# Editing a nanobody against CheD

The surface this nanobody comes to cover is a mostly helical patch with loops at its edges, where aromatic and aliphatic side chains lie among charged ones. It belongs to the probable chemoreceptor glutamine deamidase CheD from Bacillota.

Target sequence: MDVLQVKIADLQAARNSGLLITVGLGSCLGVSLYDAQNKVAGLAHILLADSKPFKENGRFGNPAKFVDTAIPLLMKKMTALGGIPEKFVAKIAGGSQIFYSANNLSNIGEKNIKAARKILDFYQVPIVGEDVGGNYGRTMRLFVNSGRVLISTAGKGEREI

Starting nanobody: QVQLQESGGGLVEAGGSLRLSCLGSGLDFFTADVGWFRQAPGKEREFVASILSLIGKTNYADSVKGRFTISRDNAKNTVYLQMSSLKPEDTAVYYCAGRLPLTGTVWGQGTQVTVSS

Predicted complex (target, then binder):
């Protein structure tokens, strides 16, 4: 089974078979998209919620870095592989708080989760599984042939979402 | 900044045709829902046609079905409204609107369409 590593600020799509994996989801958000009929899968490892301030200051760079630009880009890649956007479903994981502070008013993880819900709603992609928030890191595995997503956290084993 | 610029309006006789254009800047029309709306003097703004992000599914008001066609050219970042079999009732200011995920709705300035008898 081919294993495709999705690195930080990166995204990949695949069809029929394989394993998409991303590690190190702290305040970053893992977003999986899946078309069960065509067996097209996509996984993104996203850092920040909103590209707009970075476009305005000339520091935009990589569209995979931001929720609002990464999700449509991933959808475009999946469509190029034969995916049909109306059939996509999403699962999200990560978005934990940095340094375990309940008093952190600028919570990057929470902003990423909120943006993902808004962006996925805009594109009419239902979220059908999630494992978000908390104060620990996650690894996200997406099986291309089934759309199953396993989440693992050190010392807690695996769970399916 | 996100801006929409309409063009192609004017005076046309009943039964005639016009093509409206909406040029987007600061956004990618592939990723936005784009619509045409119109407002006649003394009336509320009404929906005319829309083209959705990505696959480009289209939708039309009943009053324009079969006469108007919305389309998108992603390379030019432009949405068109092809209007045919125009009637005096189609006289209005036509507005382009783009719905964006995090910004909401952005409106153009409008272009006047006048259909004479």
């Amino acid at each position: 089974m081919d294993v495709l590593q999705v690195k930080i600020a990166d995204l990949q799509a695949a069809r029929n078979s394989g394993l998409l994996i991303t590690v190190g989801l702290g305040s970053c958000l893992g977003v999986s998209l899946y078309d069960a009929q065509n067996k097209v899968a996509g996984l993104a490892h996203i850092l920040l919620a909103d590209s707009k301030p970075f476009k305005e200051n000339g520091r935009f760079g990589n569209p995979a870095k931001f929720v609002d630009t990464a999700i449509p880009l991933l959808m475009k890649k999946m469509t190029a592989l034969g995916g049909i956007p109306e059939k996509f479903v999403a699962k999200i994981a990560g978005g934990s708080q940095i340094f375990y502070s309940a008093n952190n008013l600028s919570n990057i993880g929470e902003k990423n989760i909120k943006a993902a819900r808004k962006i996925l709603d805009f594109y009419q992609v239902p979220i059908v599984g999630e494992d978000v928030g908390g104060n620990y890191g996650r690894t996200m595995r997406l099986f291309v042939n089934s759309g199953r997503v396993l989440i693992s956290t050190a010392g807690k084993g695996e769970r399916e979402i | 900044q996100v801006q929409l610029q309409e063009s192609g309006g004017g005076l046309v006789e009943a039964g005639g045709s016009l093509r409206l254009s909406c040029l987007g800047s600061g956004l990618d029309f592939f990723t936005a829902d784009v619509g045409w709306f119109r407002q006649a003097p003394g009336k509320e703004r009404e929906f005319v046609a829309s083209i959705l992000s990505l696959i480009g599914k289209t939708n039309y008001a009943d009053s324009v079905k079969g006469r108007f066609t919305i389309s998108r050219d992603n390379a030019k970042n432009t949405v068109y409204l092809q209007m045919s079999s125009l009637k005096p009732e189609d006289t209005a200011v036509y507005y382009c609107a783009g719905r964006l995920p995090l910004t909401g709705t952005v409106w153009g300035q409008g272009t006047q369409v006048t259909v004479s008898s």

All structures here are computed, and each outcome comes from comparing modelled interfaces, with nothing measured. Numbering runs sequentially along each chain and follows no antibody scheme. Each candidate is made from, and compared with, the parent sequence, meaning the best design so far.

## Across the three CDR loops

The first candidate combines L54R in CDR2 with L100E in CDR3, and predicted binding is weaker. Both edits replace leucine with a charged side chain, which is costly to bury. Neither this candidate nor the starting nanobody docks reliably, however, so no particular contact can be blamed.

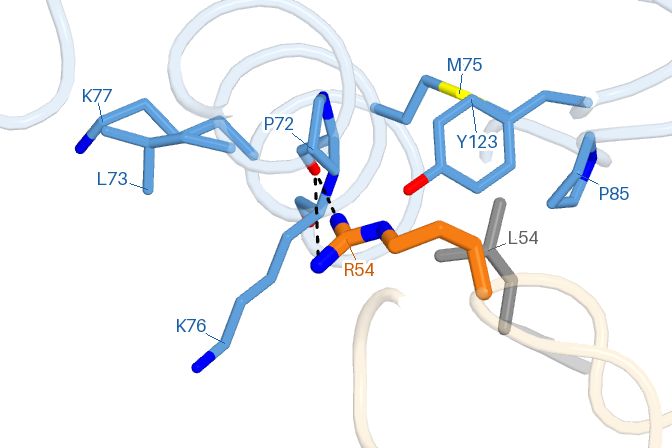
L54R is shown near target P72, M75, K76 and Y123, with the old side chain gray, the new one orange and target residues blue. Only one of the repeated predictions is pictured each time, with dashes for its possible hydrogen bonds; only those that persist from model to model count as bonds in the text.

D28N in CDR1 with I55V in CDR2 is predicted to be deleterious. One edit removes a negative charge and the other a methyl group. The placement remains uncertain, and their effects cannot be separated.

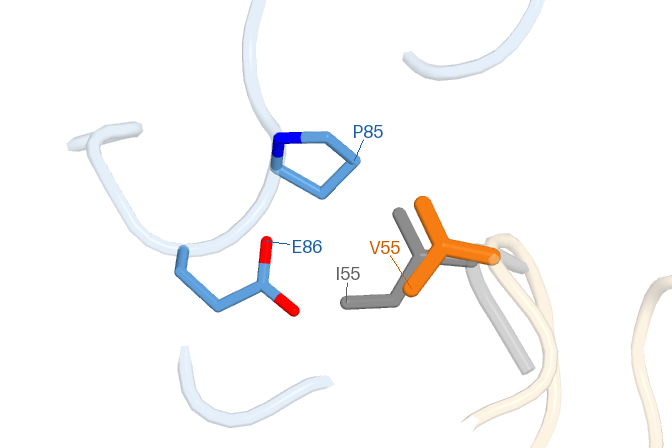
I55V is shown beside target P85 and E86.

Pairing T31E in CDR1 with L54Q is expected to reduce affinity. Both loops become more polar, but there is no dependable model of what the new side chains face.

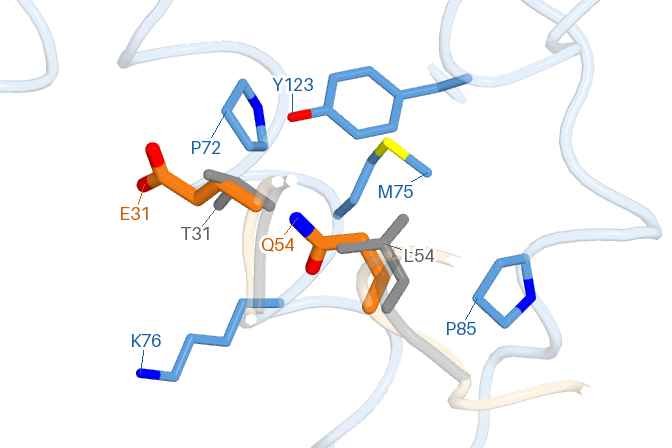
L54Q and T31E are shown with target P72, M75, K76, P85 and Y123.

With S53D in CDR2 and R99S in CDR3, the modelled interaction gets weaker. Both edits shift the nanobody's charge in the negative direction, though without a settled binding mode it is unclear whether that matters.

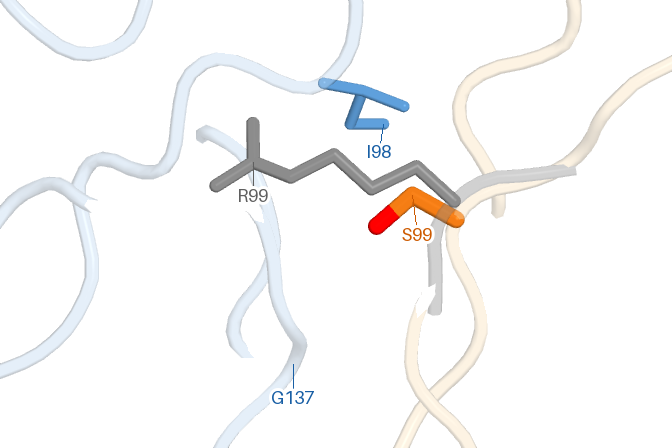
R99S is shown near target I98 and G137, with the parent laid onto the candidate's pose.

P101H, alone in CDR3, is predicted to weaken binding. Proline restrains the backbone, so a polar, less constrained histidine may loosen the loop. No trustworthy contacts are available to check that inference.

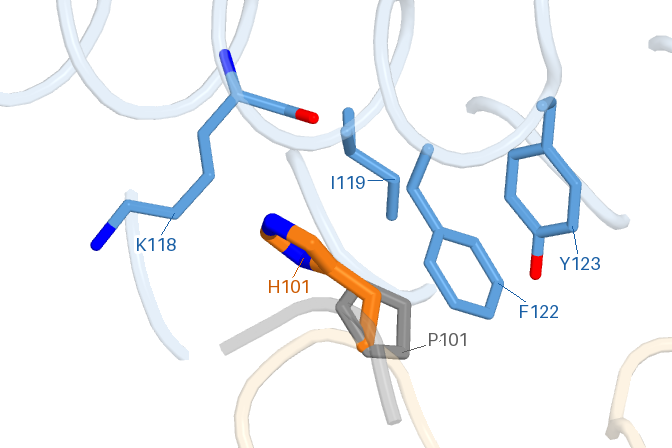
P101H is shown with target K118, I119, F122 and Y123.

For L54E with R99K, predicted binding is weaker. Lysine keeps the positive charge, making glutamate the more drastic substitution. Every polar replacement at binder position 54 has now accompanied a loss, although always with a second edit and an unresolved docking.

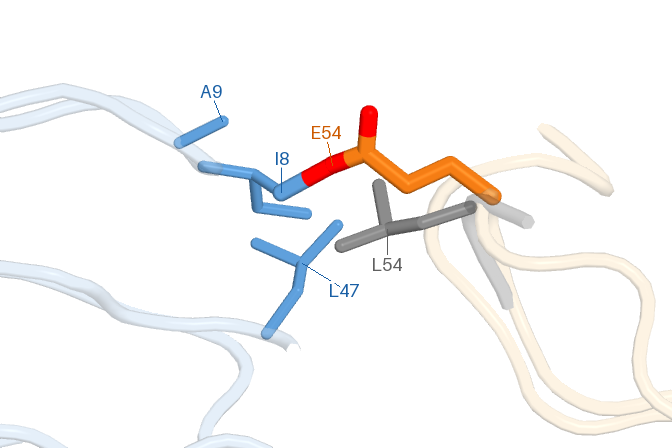
L54E is shown near target I8, A9 and L47, with the parent laid onto the candidate's pose.

## CDR1 and its CDR2 neighbours

F29L in CDR1 with I55V is predicted to strengthen binding, and both edits enter the parent sequence. The nanobody now takes a definite position, with its V55 against target P85 and E86. Binder L29 makes no consistent contact, so any effect is probably indirect, perhaps through loop shape. I55V also appeared in a weaker candidate, which points toward F29L without isolating it.

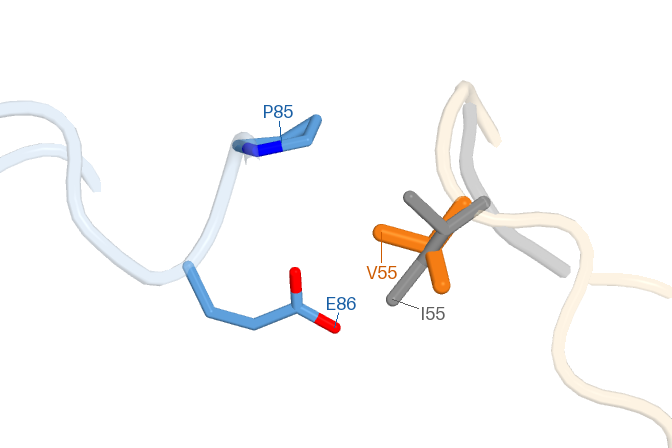
I55V is shown next to target P85 and E86.

D28S together with L54G is expected to reduce affinity sharply. In the parent, binder D28 forms a salt bridge with target K76, while binder L54 rests on target M75 and Y123. Serine lacks the charge, glycine lacks the nonpolar side chain, and the candidate no longer docks convincingly. Either loss could dominate, and the parent sequence stays as it is.

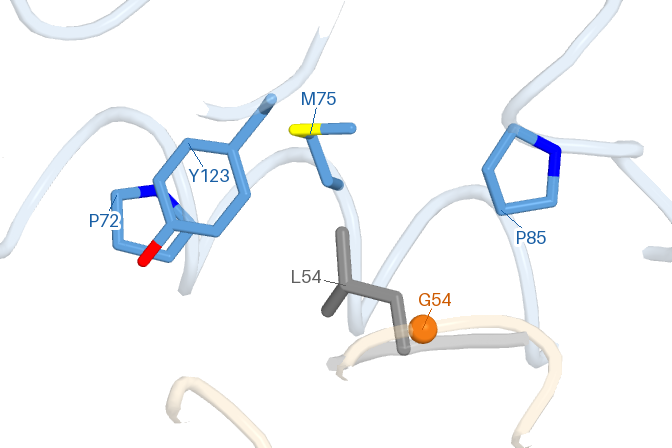
L54G is shown with target P72, M75, P85 and Y123, with the candidate laid onto the parent's pose.

The combination of G26N and L100V is predicted to be neutral and is not kept. The backbone hydrogen bond from binder G26 to target K55 gives way to a glancing contact, while binder residue 100 only grazes target F122 as either leucine or valine. Both positions appear peripheral.

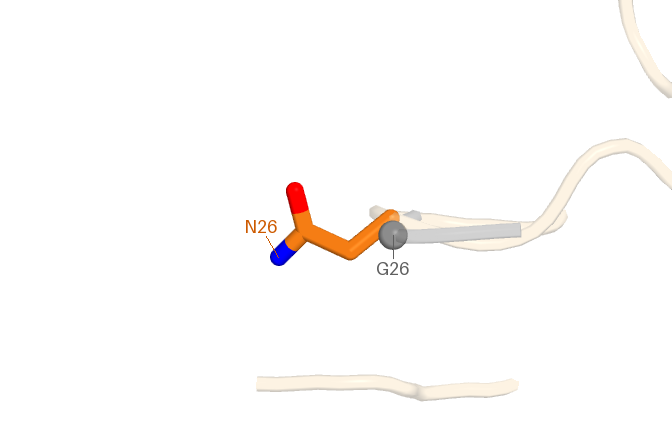
G26N is shown with no target residue close enough to draw.

## CDR2 and the surface around target M75 and Y123

With L54F and V55I, the modelled interaction gets stronger, and both edits are carried forward. Binder F54 keeps leucine's contacts with target M75 and Y123 and also reaches P72, K76 and P85. Binder I55 lies against target E86, without valine's contact to P85. Broader nonpolar coverage by the ring could explain the gain, but so could the restored isoleucine.

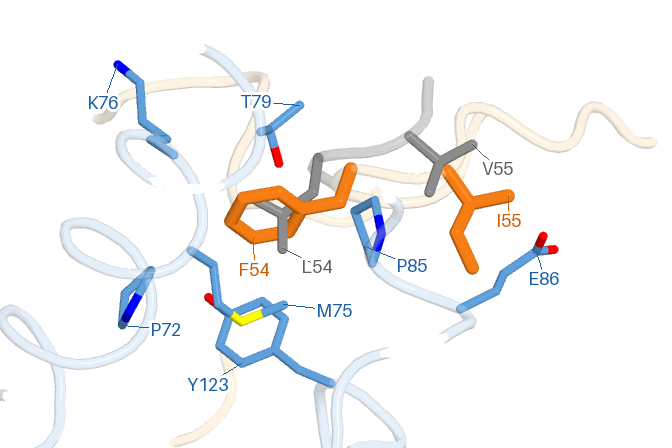
L54F and V55I are shown with target P72, M75, K76, P85, E86 and Y123.

D33L in CDR1 with I55H is predicted to be beneficial, giving a new parent sequence. Binder H55 retains target E86, adds Q124 and hydrogen-bonds to the backbone of Y123, while binder L52 also meets Q124. Binder residue 33 only brushes target F122 before and after, yet removing a carboxylate beside an aromatic ring may lower the cost of shedding water. The more visible contacts need not be the source of the gain.

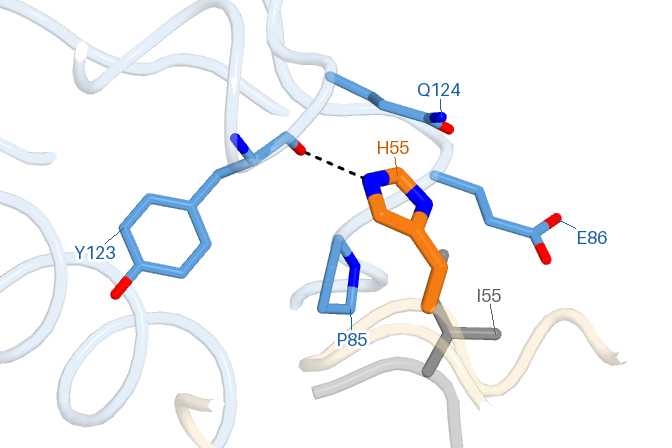
I55H is shown with target P85, E86, Y123 and Q124.

F54W with H55N leaves predicted binding about the same, so neither is retained. Tryptophan, though larger, holds only target M75 and Y123. Asparagine sits by target P85 and E86 without histidine's hydrogen bond. A new contact between binder T103 and target K52 may offset these losses.

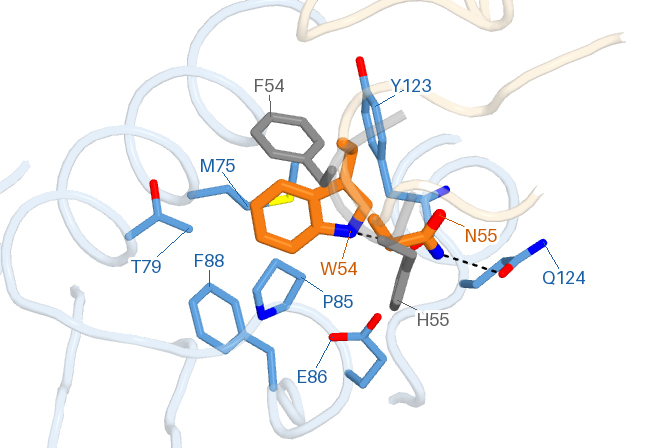
F54W and H55N are shown with target M75, P85, E86, Y123 and Q124.

F30V in CDR1 with F54L is expected to enhance affinity, and both join the parent sequence. Binder residue 30 contacts target K76 either way, and binder L54 covers target P72, M75 and Y123, less than the ring did. Nearby, binder L52 moves from target Q124 to F122, binder K57 gains a hydrogen bond to Q124, and binder H55 loses its bond to Y123. The smaller side chains may let the loops settle differently, but the contacts do not clearly explain the result.

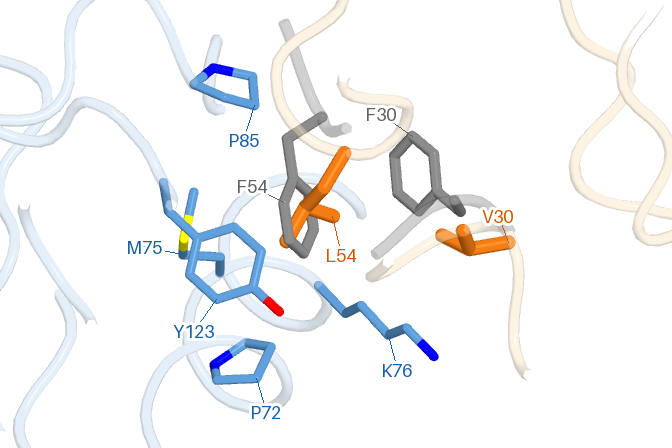
F54L and F30V are shown with target P72, M75, K76, P85 and Y123.

With H55I alone, predicted binding is stronger, and the edit is kept. Histidine was leaning only on target E86, whereas isoleucine fits against P85, Y123 and Q124. A branched hydrocarbon plausibly suits the proline and tyrosine rings better than a histidine that has lost its hydrogen bond. This also suggests that D33L contributed to the earlier gain, although the surroundings have since changed.

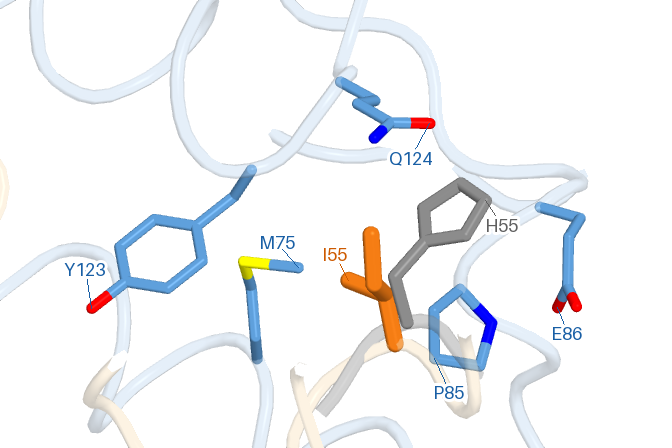
H55I is shown with target M75, P85, E86, Y123 and Q124.

## CDR3 and the helix bearing target F122

K57T in CDR2 with P101W in CDR3 is predicted to weaken binding greatly, and both are discarded. Binder residue 57 has only marginal contact with target Q124 on either side of this comparison. Binder P101, however, nestles against target I119, F122 and Y123, and tryptophan trades Y123 for K118. Binder L102 also loses target K118 and I119, and binder I55 loses Y123. The bulky indole probably disrupts a close fit, consistent with the P101H result, though K57T may contribute.

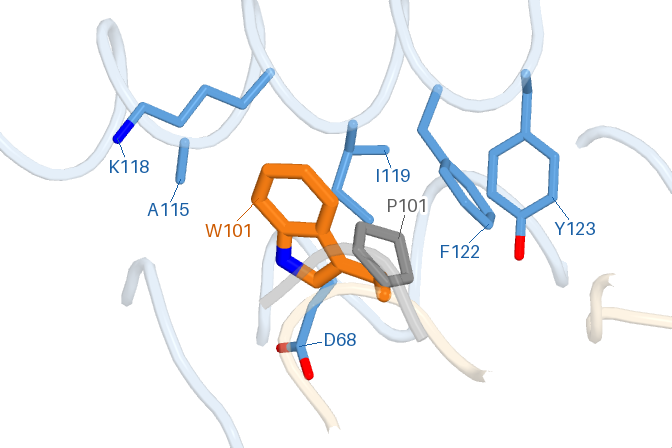
P101W is shown with target D68, A115, K118, I119, F122 and Y123.

## The whole interface

The best design is the parent sequence produced by H55I: QVQLQESGGGLVEAGGSLRLSCLGSGLDLVTALVGWFRQAPGKEREFVASILSLIGKTNYADSVKGRFTISRDNAKNTVYLQMSSLKPEDTAVYYCAGRLPLTGTVWGQGTQVTVSS

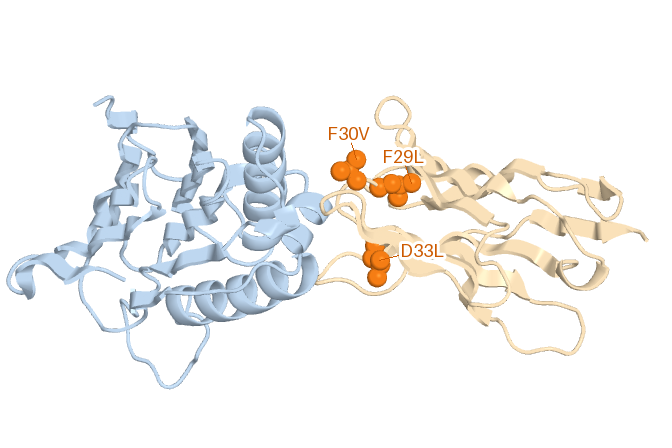
The final complex is shown with the target pale blue, the binder pale orange and side chains that differ from the start as orange spheres.

Predicted binding is far stronger than at the start, and the interface is modelled with confidence. Binder positions 54 and 55 have returned to their original residues, so the net gain belongs jointly to F29L, F30V and D33L in CDR1, none of which was tested alone.

The predictions favor compact nonpolar side chains gathered around target F122 and Y123. In CDR2, binder L54 covers target P72, M75, K76 and Y123, and binder I55 extends the patch to P85 and Q124. Binder L33 and L52 meet target F122, while binder P101 and L102 lie along the helix carrying K118 and I119. Polar anchors come from CDR1, where acidic D28 pairs with target K76 and the T31 backbone hydrogen-bonds to target Y123.

They also favor keeping the aliphatic set at binder positions 29, 30 and 33, and proline at 101. Position 54 accommodates aromatic rings but does not appear to need them. The changes to avoid, judging mostly from paired edits, are polar residues or glycine at 54, loss of the acid at 28, and larger rings at 101.